Reading a nanobody interface with an ArsR-type protein

The surface this nanobody covers is made mostly of helices and loops, with exposed hydrophobic side chains lying among charged ones. It belongs to an HTH arsR-type domain-containing protein, where HTH stands for helix-turn-helix. Every structure here is predicted, and every verdict on binding is computed from those structures rather than measured.

Target sequence: MASRTSSPLVHPDTDDLDLFKIMSALTDETRLTIVVTLSVSPGLACSGFTQDVTASVLTRHFRVLREAGLIRQHDVGTRRFNTLRKEDLDQRFPGLLDLVLKESVGRVEPYVNAESA

Starting nanobody: QVQLQESGGGLVQAGGSLKLSCTASGLTSSIYAMGWFRQIARKKREFVASIHVKYNVKNYLDSVKGRFIISRDDAKNTLYLQMNSLKPEDTAVYYCAASRSVGRPVEPEYYDYWGQGTQVTVSS

Predicted complex (target, then binder):
């Protein structure tokens, strides 16, 4: 997914993070794979995600993750970069992100596998 | 309760190579990431390279990409850093680190276990 030079990104404050919204965002295999990918390749731009889904579908998945508070997005020029909000999630829900990531081993594979190995 | 022991540091001429080793012992099944960090006196530890123990995804500091190679021997619980084309600015104490946590492979504060460090000195 390519970054756009358009409207500003809105992220929930840490105090407003909602467990149900986070769990709902993680129950999708594509979104779980995005989160796992960011856990091993921090700060990856949207264009760094190789997948079978269309650009518009991928954009929606990133929006769901951002609005749930799992990722933070920021733009540099025309590229949009993504990071896990690990510090915020650990503060609000200690242990949750770690449990999700550890239990995902063997369930999903990060997108940046072959060339990075 | 993981113990890390580095070896392989020393003095080398610019353009030379060194291979660092780090042997892990104790409850090593709890480790999800390992990495190398370096420190010049009175500065914060700088990320050099990391590897995810299960996925084998590697991350490198931009200034060492193409010169340094991180690898791991699972059977020996040993982490390596092959350092090629060394420059004087690579001079530092190099630390092996391991983490029970995931999601921040380049941040030193997310590593739980640290070795004692090994000095690498690159002379011009």
């Amino acid at each position: 997914m390519a970054s756009r030079t358009s409207s500003p990104l809105v992220h929930p404050d840490t105090d407003d993070l909602d467990l149900f919204k986070i769990m709902s965002a993680l129950t999708d295999e594509t979104r779980l794979t995005i989160v796992v990918t960011l856990s091993v390749s921090p700060g990856l731009a949207c264009s760094g995600f190789t997948q079978d889904v269309t650009a518009s579908v991928l954009t929606r998945h990133f929006r769901v993750l951002r609005e749930a508070g799992l990722i933070r997005q920021h733009d540099v020029g025309t590229r949009r970069f993504n990071t896990l909000r690990k510090e915020d999630l650990d503060q609000r829900f200690p242990g949750l992100l770690d449990l999700v990531l550890k239990e995902s081993v063997g369930r999903v594979e990060p997108y940046v596998n072959a060339e990075s190995a | 309760q993981v113990q890390l022991q580095e070896s392989g540091g020393g003095l080398v001429q610019a353009g030379g190579s060194l291979k660092l080793s780090c042997t892990a012992s104790g409850l090593t099944s709890s480790i999800y990431a390992m990495g190398w960090f370096r420190q010049i006196a009175r500065k914060k530890r700088e990320f050099v390279a990391s590897i995810h123990v299960k996925y084998n995804v590697k991350n490198y500091l931009d200034s060492v990409k193409g010169r340094f190679i991180i690898s791991r021997d699972d059977a020996k619980n040993t982490l390596y850093l092959q350092m090629n084309s060394l420059k004087p600015e690579d001079t530092a104490v190099y630390y092996c680190a391991a983490s029970r946590s995931v999601g921040r492979p380049v941040e030193p504060e997310y590593y739980d276990y640290w070795g004692q460090g090994t000095q690498v000195t690159v002379s011009s």

Residues are numbered sequentially along each chain, not by an antibody scheme. The nanobody reaches the target with its three variable loops, CDR1, CDR2 and CDR3. All substitutions are in the nanobody, and each variant is built on, and compared with, the best design so far.

1. Q: What does Y110F, which removes a hydroxyl from CDR3, do to the starting design? A: Predicted binding is reduced. Tyr110 lies against the target's Lys86 and Glu87 and hydrogen-bonds to Glu87, whereas phenylalanine makes no lasting contact. The hydroxyl may help hold the ring on this charged patch. In CDR2, Tyr55 also loses its hydrogen bond to the backbone of target Val108. Tyr110 stays.

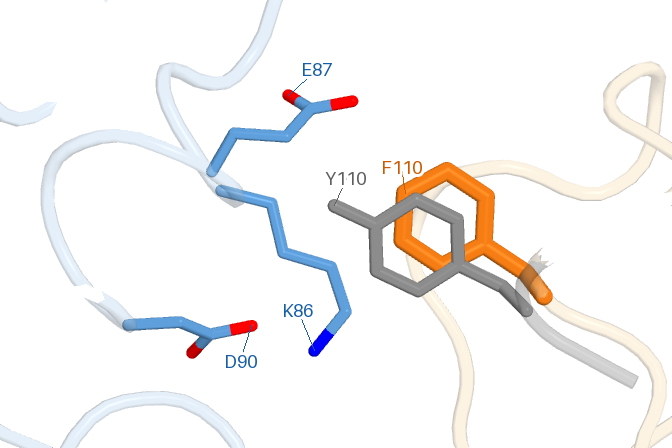
Y110F beside target Lys86, Glu87 and Asp90, with the old side chain gray, the new one orange and target residues blue. Dashes in these pictures mark polar contacts in a single prediction; some don't hold up in repeat predictions, and the text doesn't count them.

2. Q: How does Y32W in CDR1 fare? A: Predicted affinity is higher. Tyrosine rests against the target's Lys102, and the larger tryptophan reaches Val105 as well, probably burying more nonpolar surface. Elsewhere, the backbone of the nanobody's Val102 gains a hydrogen bond to target Asp98, while Tyr55 slips off target Val40. This variant becomes the best design so far.

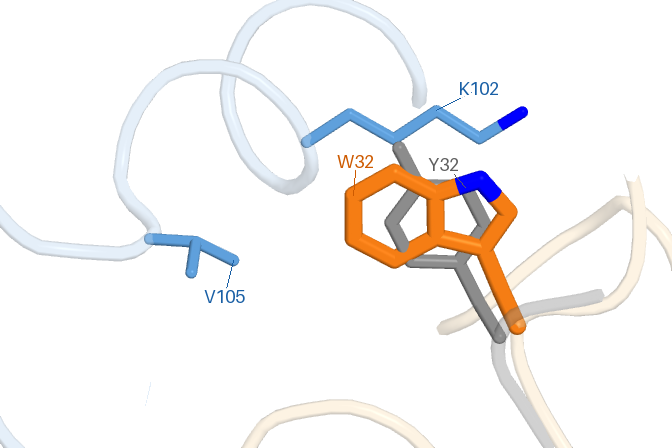
Y32W with target Lys102 and Val105.

3. Q: What happens when H52F in CDR2 is paired with R100S in CDR3? A: Predicted binding is greatly reduced. Phe52 touches target Val40 just as histidine does, but Ser100 lacks the backbone hydrogen bond from Arg100 to target Lys102. The nanobody's Val102 also loses its bond to Asp98, and Arg104 lets go of target Leu84 and Lys86. CDR3 seems to loosen, though neither substitution can be blamed alone. Both are dropped.

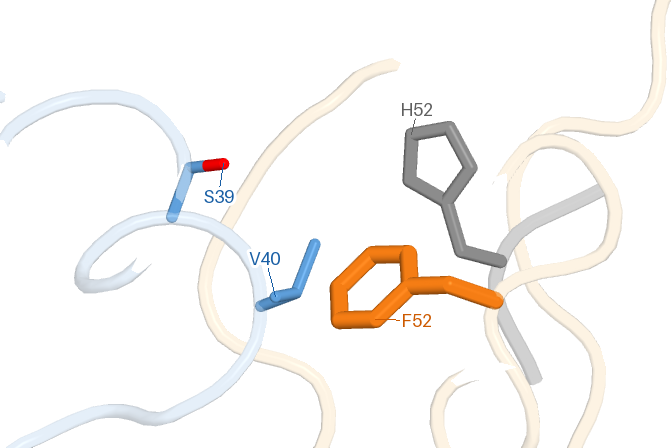
H52F with target Ser39 and Val40.

4. Q: And Y55F in CDR2 together with S101P in CDR3? A: Predicted affinity is far lower. In the best design so far, Tyr55 nestles among the target's Val36, Val105 and Pro110 and hydrogen-bonds to the backbone of Ser104, while Ser101 bonds to target Asp98. The pair removes both hydroxyls and stiffens CDR3. The variant cannot be placed reliably on the target, so its contacts are unknown, and it is discarded.

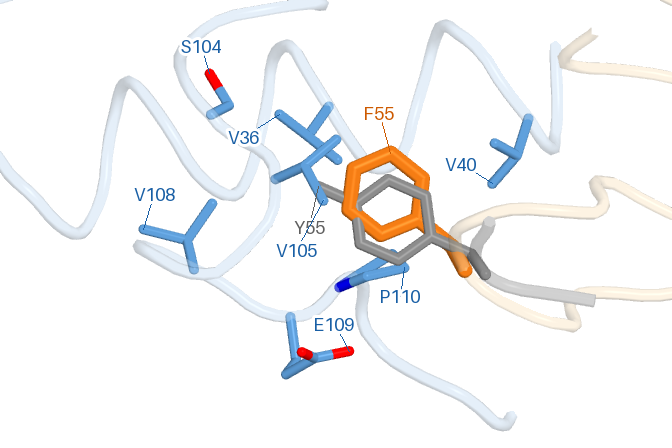
Y55F with target Val36, Val40, Ser104, Val105, Val108, Glu109 and Pro110.

5. Q: What does S101P do by itself? A: It sharply reduces predicted binding, again leaving no trustworthy arrangement of the complex. Proline cannot donate serine's hydrogen bond to target Asp98, and its ring restricts the backbone, which may distort CDR3. Since this substitution is enough to cause such a drop, the previous variant tells us little about Y55F. Ser101 is retained.

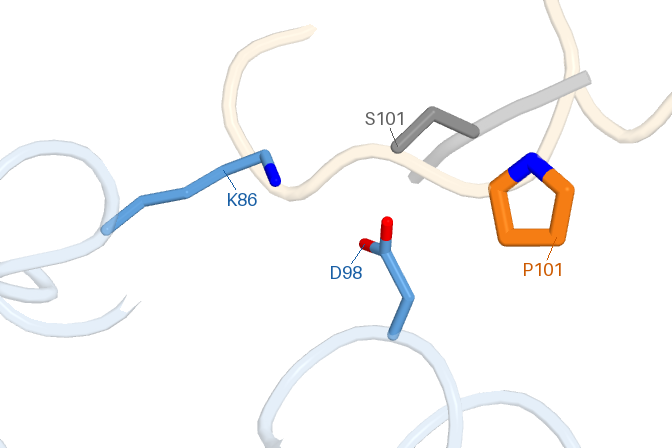
S101P with target Lys86 and Asp98.

6. Q: Where does K54R in CDR2 leave the design? A: Predicted binding is essentially unchanged. Lysine and arginine both lean on the target's Val105. Each has a long aliphatic stem and a positive tip, so they plausibly serve equally well beside a nonpolar residue. The design keeps Lys54.

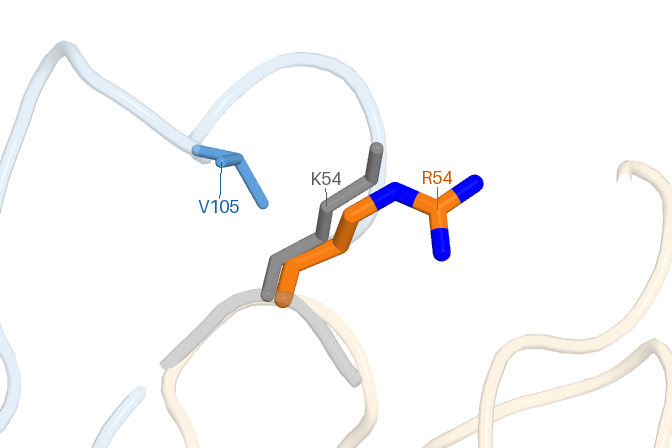
K54R with target Val105.

7. Q: What comes of N56R, also in CDR2? A: Predicted binding is improved. Asn56 has no persistent contact with the target, and arginine only grazes Ala117, the last residue of the chain. So faint a touch does not explain the gain, although a long, positive side chain might suit the nearby tail, which carries glutamates. Arg56 is carried forward.

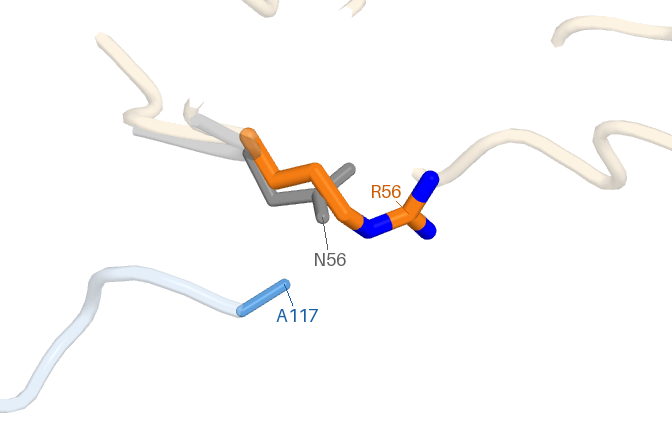
N56R with target Ala117.

8. Q: What is the effect of combining W32Y in CDR1 with K58Y in CDR2? A: The pair gives much lower predicted affinity. Tyr32 keeps tryptophan's contact with target Val105 but misses Lys102, and Arg100 loses its backbone bond to that lysine. Tyr58 settles against target Glu115, which Lys58 only brushes along with Ala117. Tyr55 regains Val40 but gives up its bonds to the backbone of target Ser104 and Val108. Variant 2 suggests that losing tryptophan contributes, but the share due to K58Y is unknown. Neither is kept.

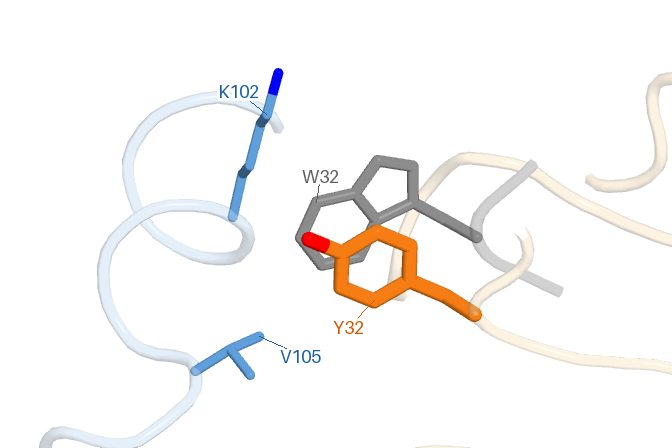
W32Y with target Lys102 and Val105.

9. Q: How about Y55T in CDR2 with Y110W in CDR3? A: Predicted binding is severely reduced, and no dependable model of the complex emerges. Threonine is probably too short to replace Tyr55, which spans the target's Val36, Val105 and Pro110 and bonds to the backbone of Ser104 and Val108. Tryptophan may also fit poorly where Tyr110 meets Lys86 and Glu87. Either or both could be responsible, and both tyrosines remain.

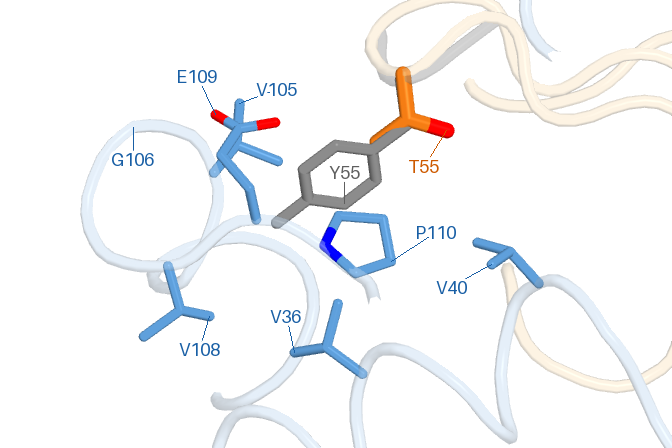
Y55T, with the variant laid onto the earlier design's pose, beside target Val36, Val40, Val105, Gly106, Val108, Glu109 and Pro110.

10. Q: What follows from R104Y in CDR3? A: A large drop in predicted affinity. Arg104 lies along the target's Lys86, hydrogen-bonds to the backbone of Leu84 and forms a salt bridge with Glu87. Tyrosine keeps the first two of these and adds contact with Pro42 and Leu84, but lacks the salt bridge. Over in CDR2, Tyr55 loses its bonds to target Ser104 and Val108, so the rigid ring may shift how the whole nanobody sits. Arg104 stays.

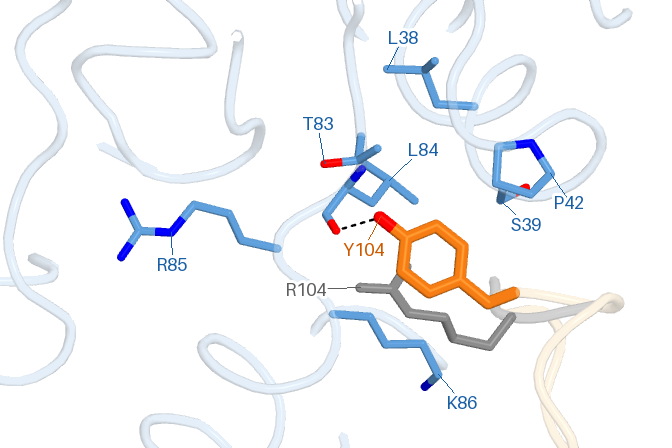
R104Y with target Leu38, Ser39, Pro42 and Thr83 through Lys86.

11. Q: How do K54S in CDR2 and S101D in CDR3 fare together? A: Predicted binding is reduced by a wide margin. Ser54 still touches target Val105. Asp101, however, trades serine's hydrogen bonds to target Lys86 and Asp98 for a negative charge close to Asp98. The backbone bonds from Arg100 to target Lys102 and from Val102 to Asp98 disappear, as does Tyr55's bond to Val108. Repulsion is a likely cause, though S101D is not tested alone. The pair is set aside.

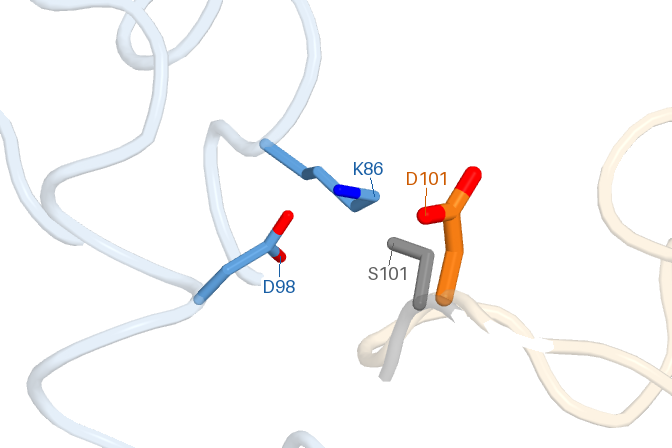
S101D with target Lys86 and Asp98.

12. Q: What does Y55M do in CDR2? A: It lowers predicted affinity. Methionine covers the same hydrophobic target residues as tyrosine, namely Val36, Val105 and Pro110, but makes no hydrogen bond to the backbone of Ser104 or Val108. This suggests that the site rewards a polar anchor as well as nonpolar bulk. Tyr55 is retained.

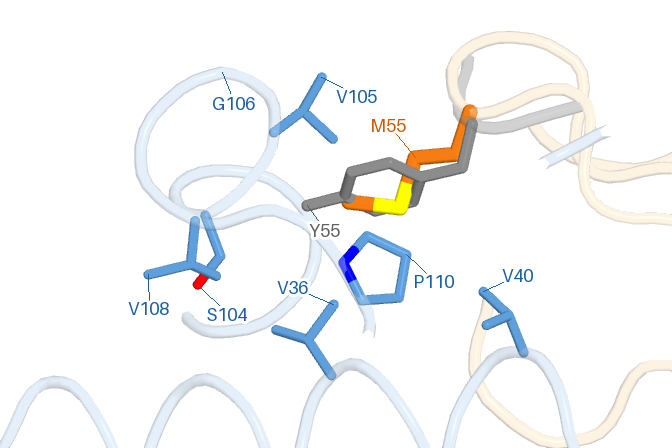
Y55M with target Val36, Val40, Ser104, Val105, Gly106, Val108 and Pro110.

13. Q: What happens with R56T in CDR2? A: Predicted binding is reduced. Threonine skims the target's Ala114 and Glu115 where arginine skims Ala117, and neighboring Tyr55 loses its bond to target Ser104. Arginine now outperforms both asparagine and threonine, perhaps through its length or charge, but these fleeting contacts leave the reason open. Arg56 remains.

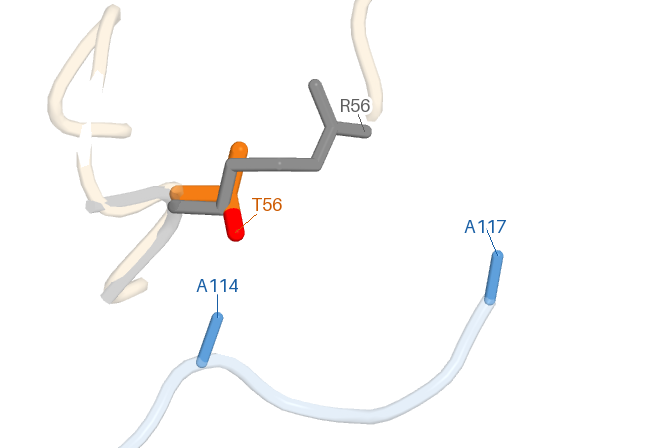
R56T with target Ala114 and Ala117.

14. Q: What results from A33I in CDR1 plus V106L in CDR3? A: Predicted affinity is higher. Neither alanine nor isoleucine at position 33 engages the target consistently, and Leu106 rests on target Pro42 as valine does. The contacts thus offer no clear explanation. Leucine may cover the proline better, or isoleucine may support the loops from within, and the pair does not separate these possibilities. Both join the best design so far.

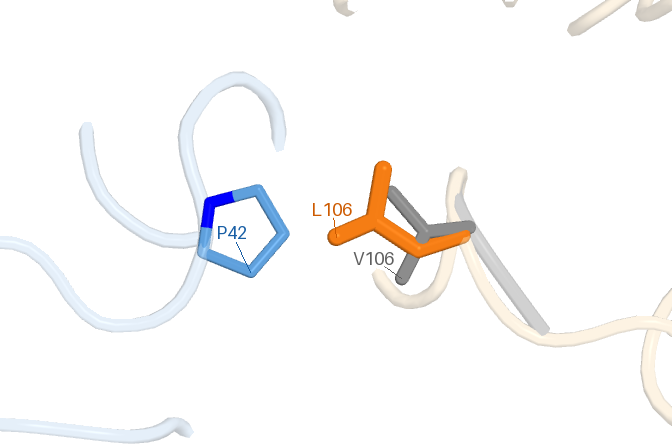
V106L with target Pro42.

15. Q: What does reversing a CDR3 charge with R104E do? A: Predicted binding is about unchanged. Glutamate still lies along the target's Lys86, but the salt bridge to Glu87 and the bond to Leu84 are gone, and Tyr110 loses its packing against Glu87. Those interactions therefore look dispensable here, although attraction to Lys86 might offset their loss. In this light, the drop with R104Y more likely reflects the ring's shape than the missing positive charge. The design keeps Arg104.

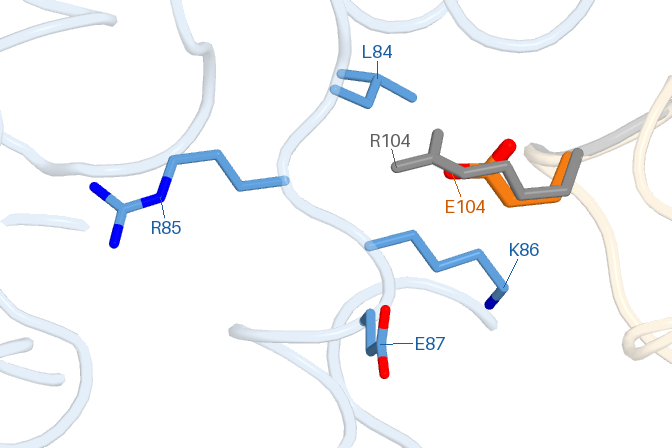
R104E with target Leu84, Arg85, Lys86 and Glu87.

16. Q: How does N59K in CDR2 turn out? A: Predicted affinity is lower. Asn59 hydrogen-bonds to the backbone of target Val40, while the longer lysine lies against Ser41 without that bond. In CDR3, Leu106 leaves target Pro42, and Glu107 ends up near the like-charged target Glu87. The short amide probably helps keep the nanobody in register, and it stays.

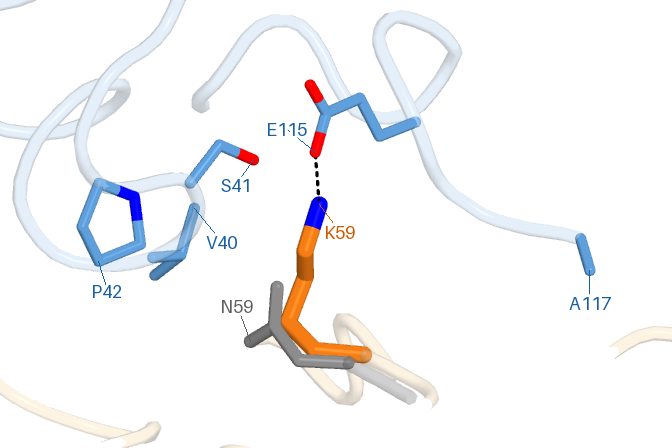
N59K with target Val40, Ser41, Pro42, Glu115 and Ala117.

The best design overall is variant 14, which carries Y32W, A33I, N56R and V106L. Its predicted binding is much improved over the start, and its interface is modelled with confidence.

Final nanobody: QVQLQESGGGLVQAGGSLKLSCTASGLTSSIWIMGWFRQIARKKREFVASIHVKYRVKNYLDSVKGRFIISRDDAKNTLYLQMNSLKPEDTAVYYCAASRSVGRPLEPEYYDYWGQGTQVTVSS

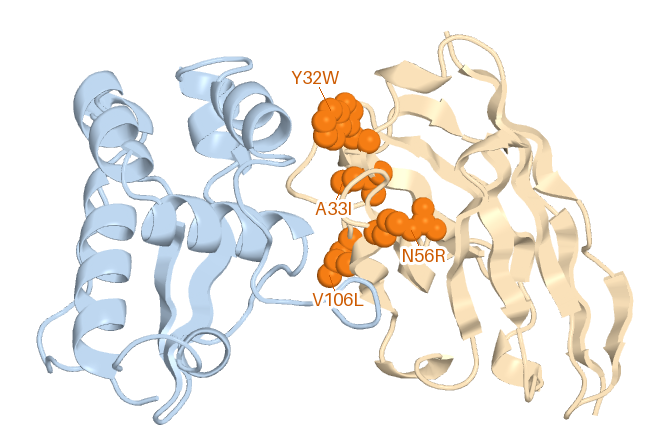
The whole final complex, with the target pale blue, the nanobody pale orange and the side chains that differ from the start as orange spheres.

So what does this target want from a binder? At its hydrophobic patch around Val36, Val105 and Pro110, the predictions favor a large side chain that can also hydrogen-bond to exposed backbone, as the nanobody's Tyr55 does. They favor Trp32 across target Lys102 and Val105, and the short amide of Asn59 at the backbone of Val40, a residue that the nanobody's His52 and Val57 also cover. Position 54 accepts lysine or arginine. Position 56 does best with arginine among the residues tried, for unclear reasons.

In CDR3, the predictions favor preserving the backbone hydrogen bonds from Arg100 and Val102 to the target's Lys102, Lys86 and Asp98. Small, neutral Ser101 suits this stretch, even though it is not among the final model's steady contacts. Beside target Lys86 and Glu87, position 110 prefers tyrosine to phenylalanine, and position 104 accepts a flexible side chain of either charge. Pro105 and Leu106 give nonpolar cover to target Pro42, with Leu106 favored only as a pair with Ile33.

The predictions argue against proline at 101, tyrosine at 104, lysine at 59 and methionine at 55, and probably against a negative charge facing target Asp98. They also favor leaving Tyr55's hydrogen bonds undisturbed, since many of the variants with lower predicted affinity lose at least one, even when the substitution lies in another loop.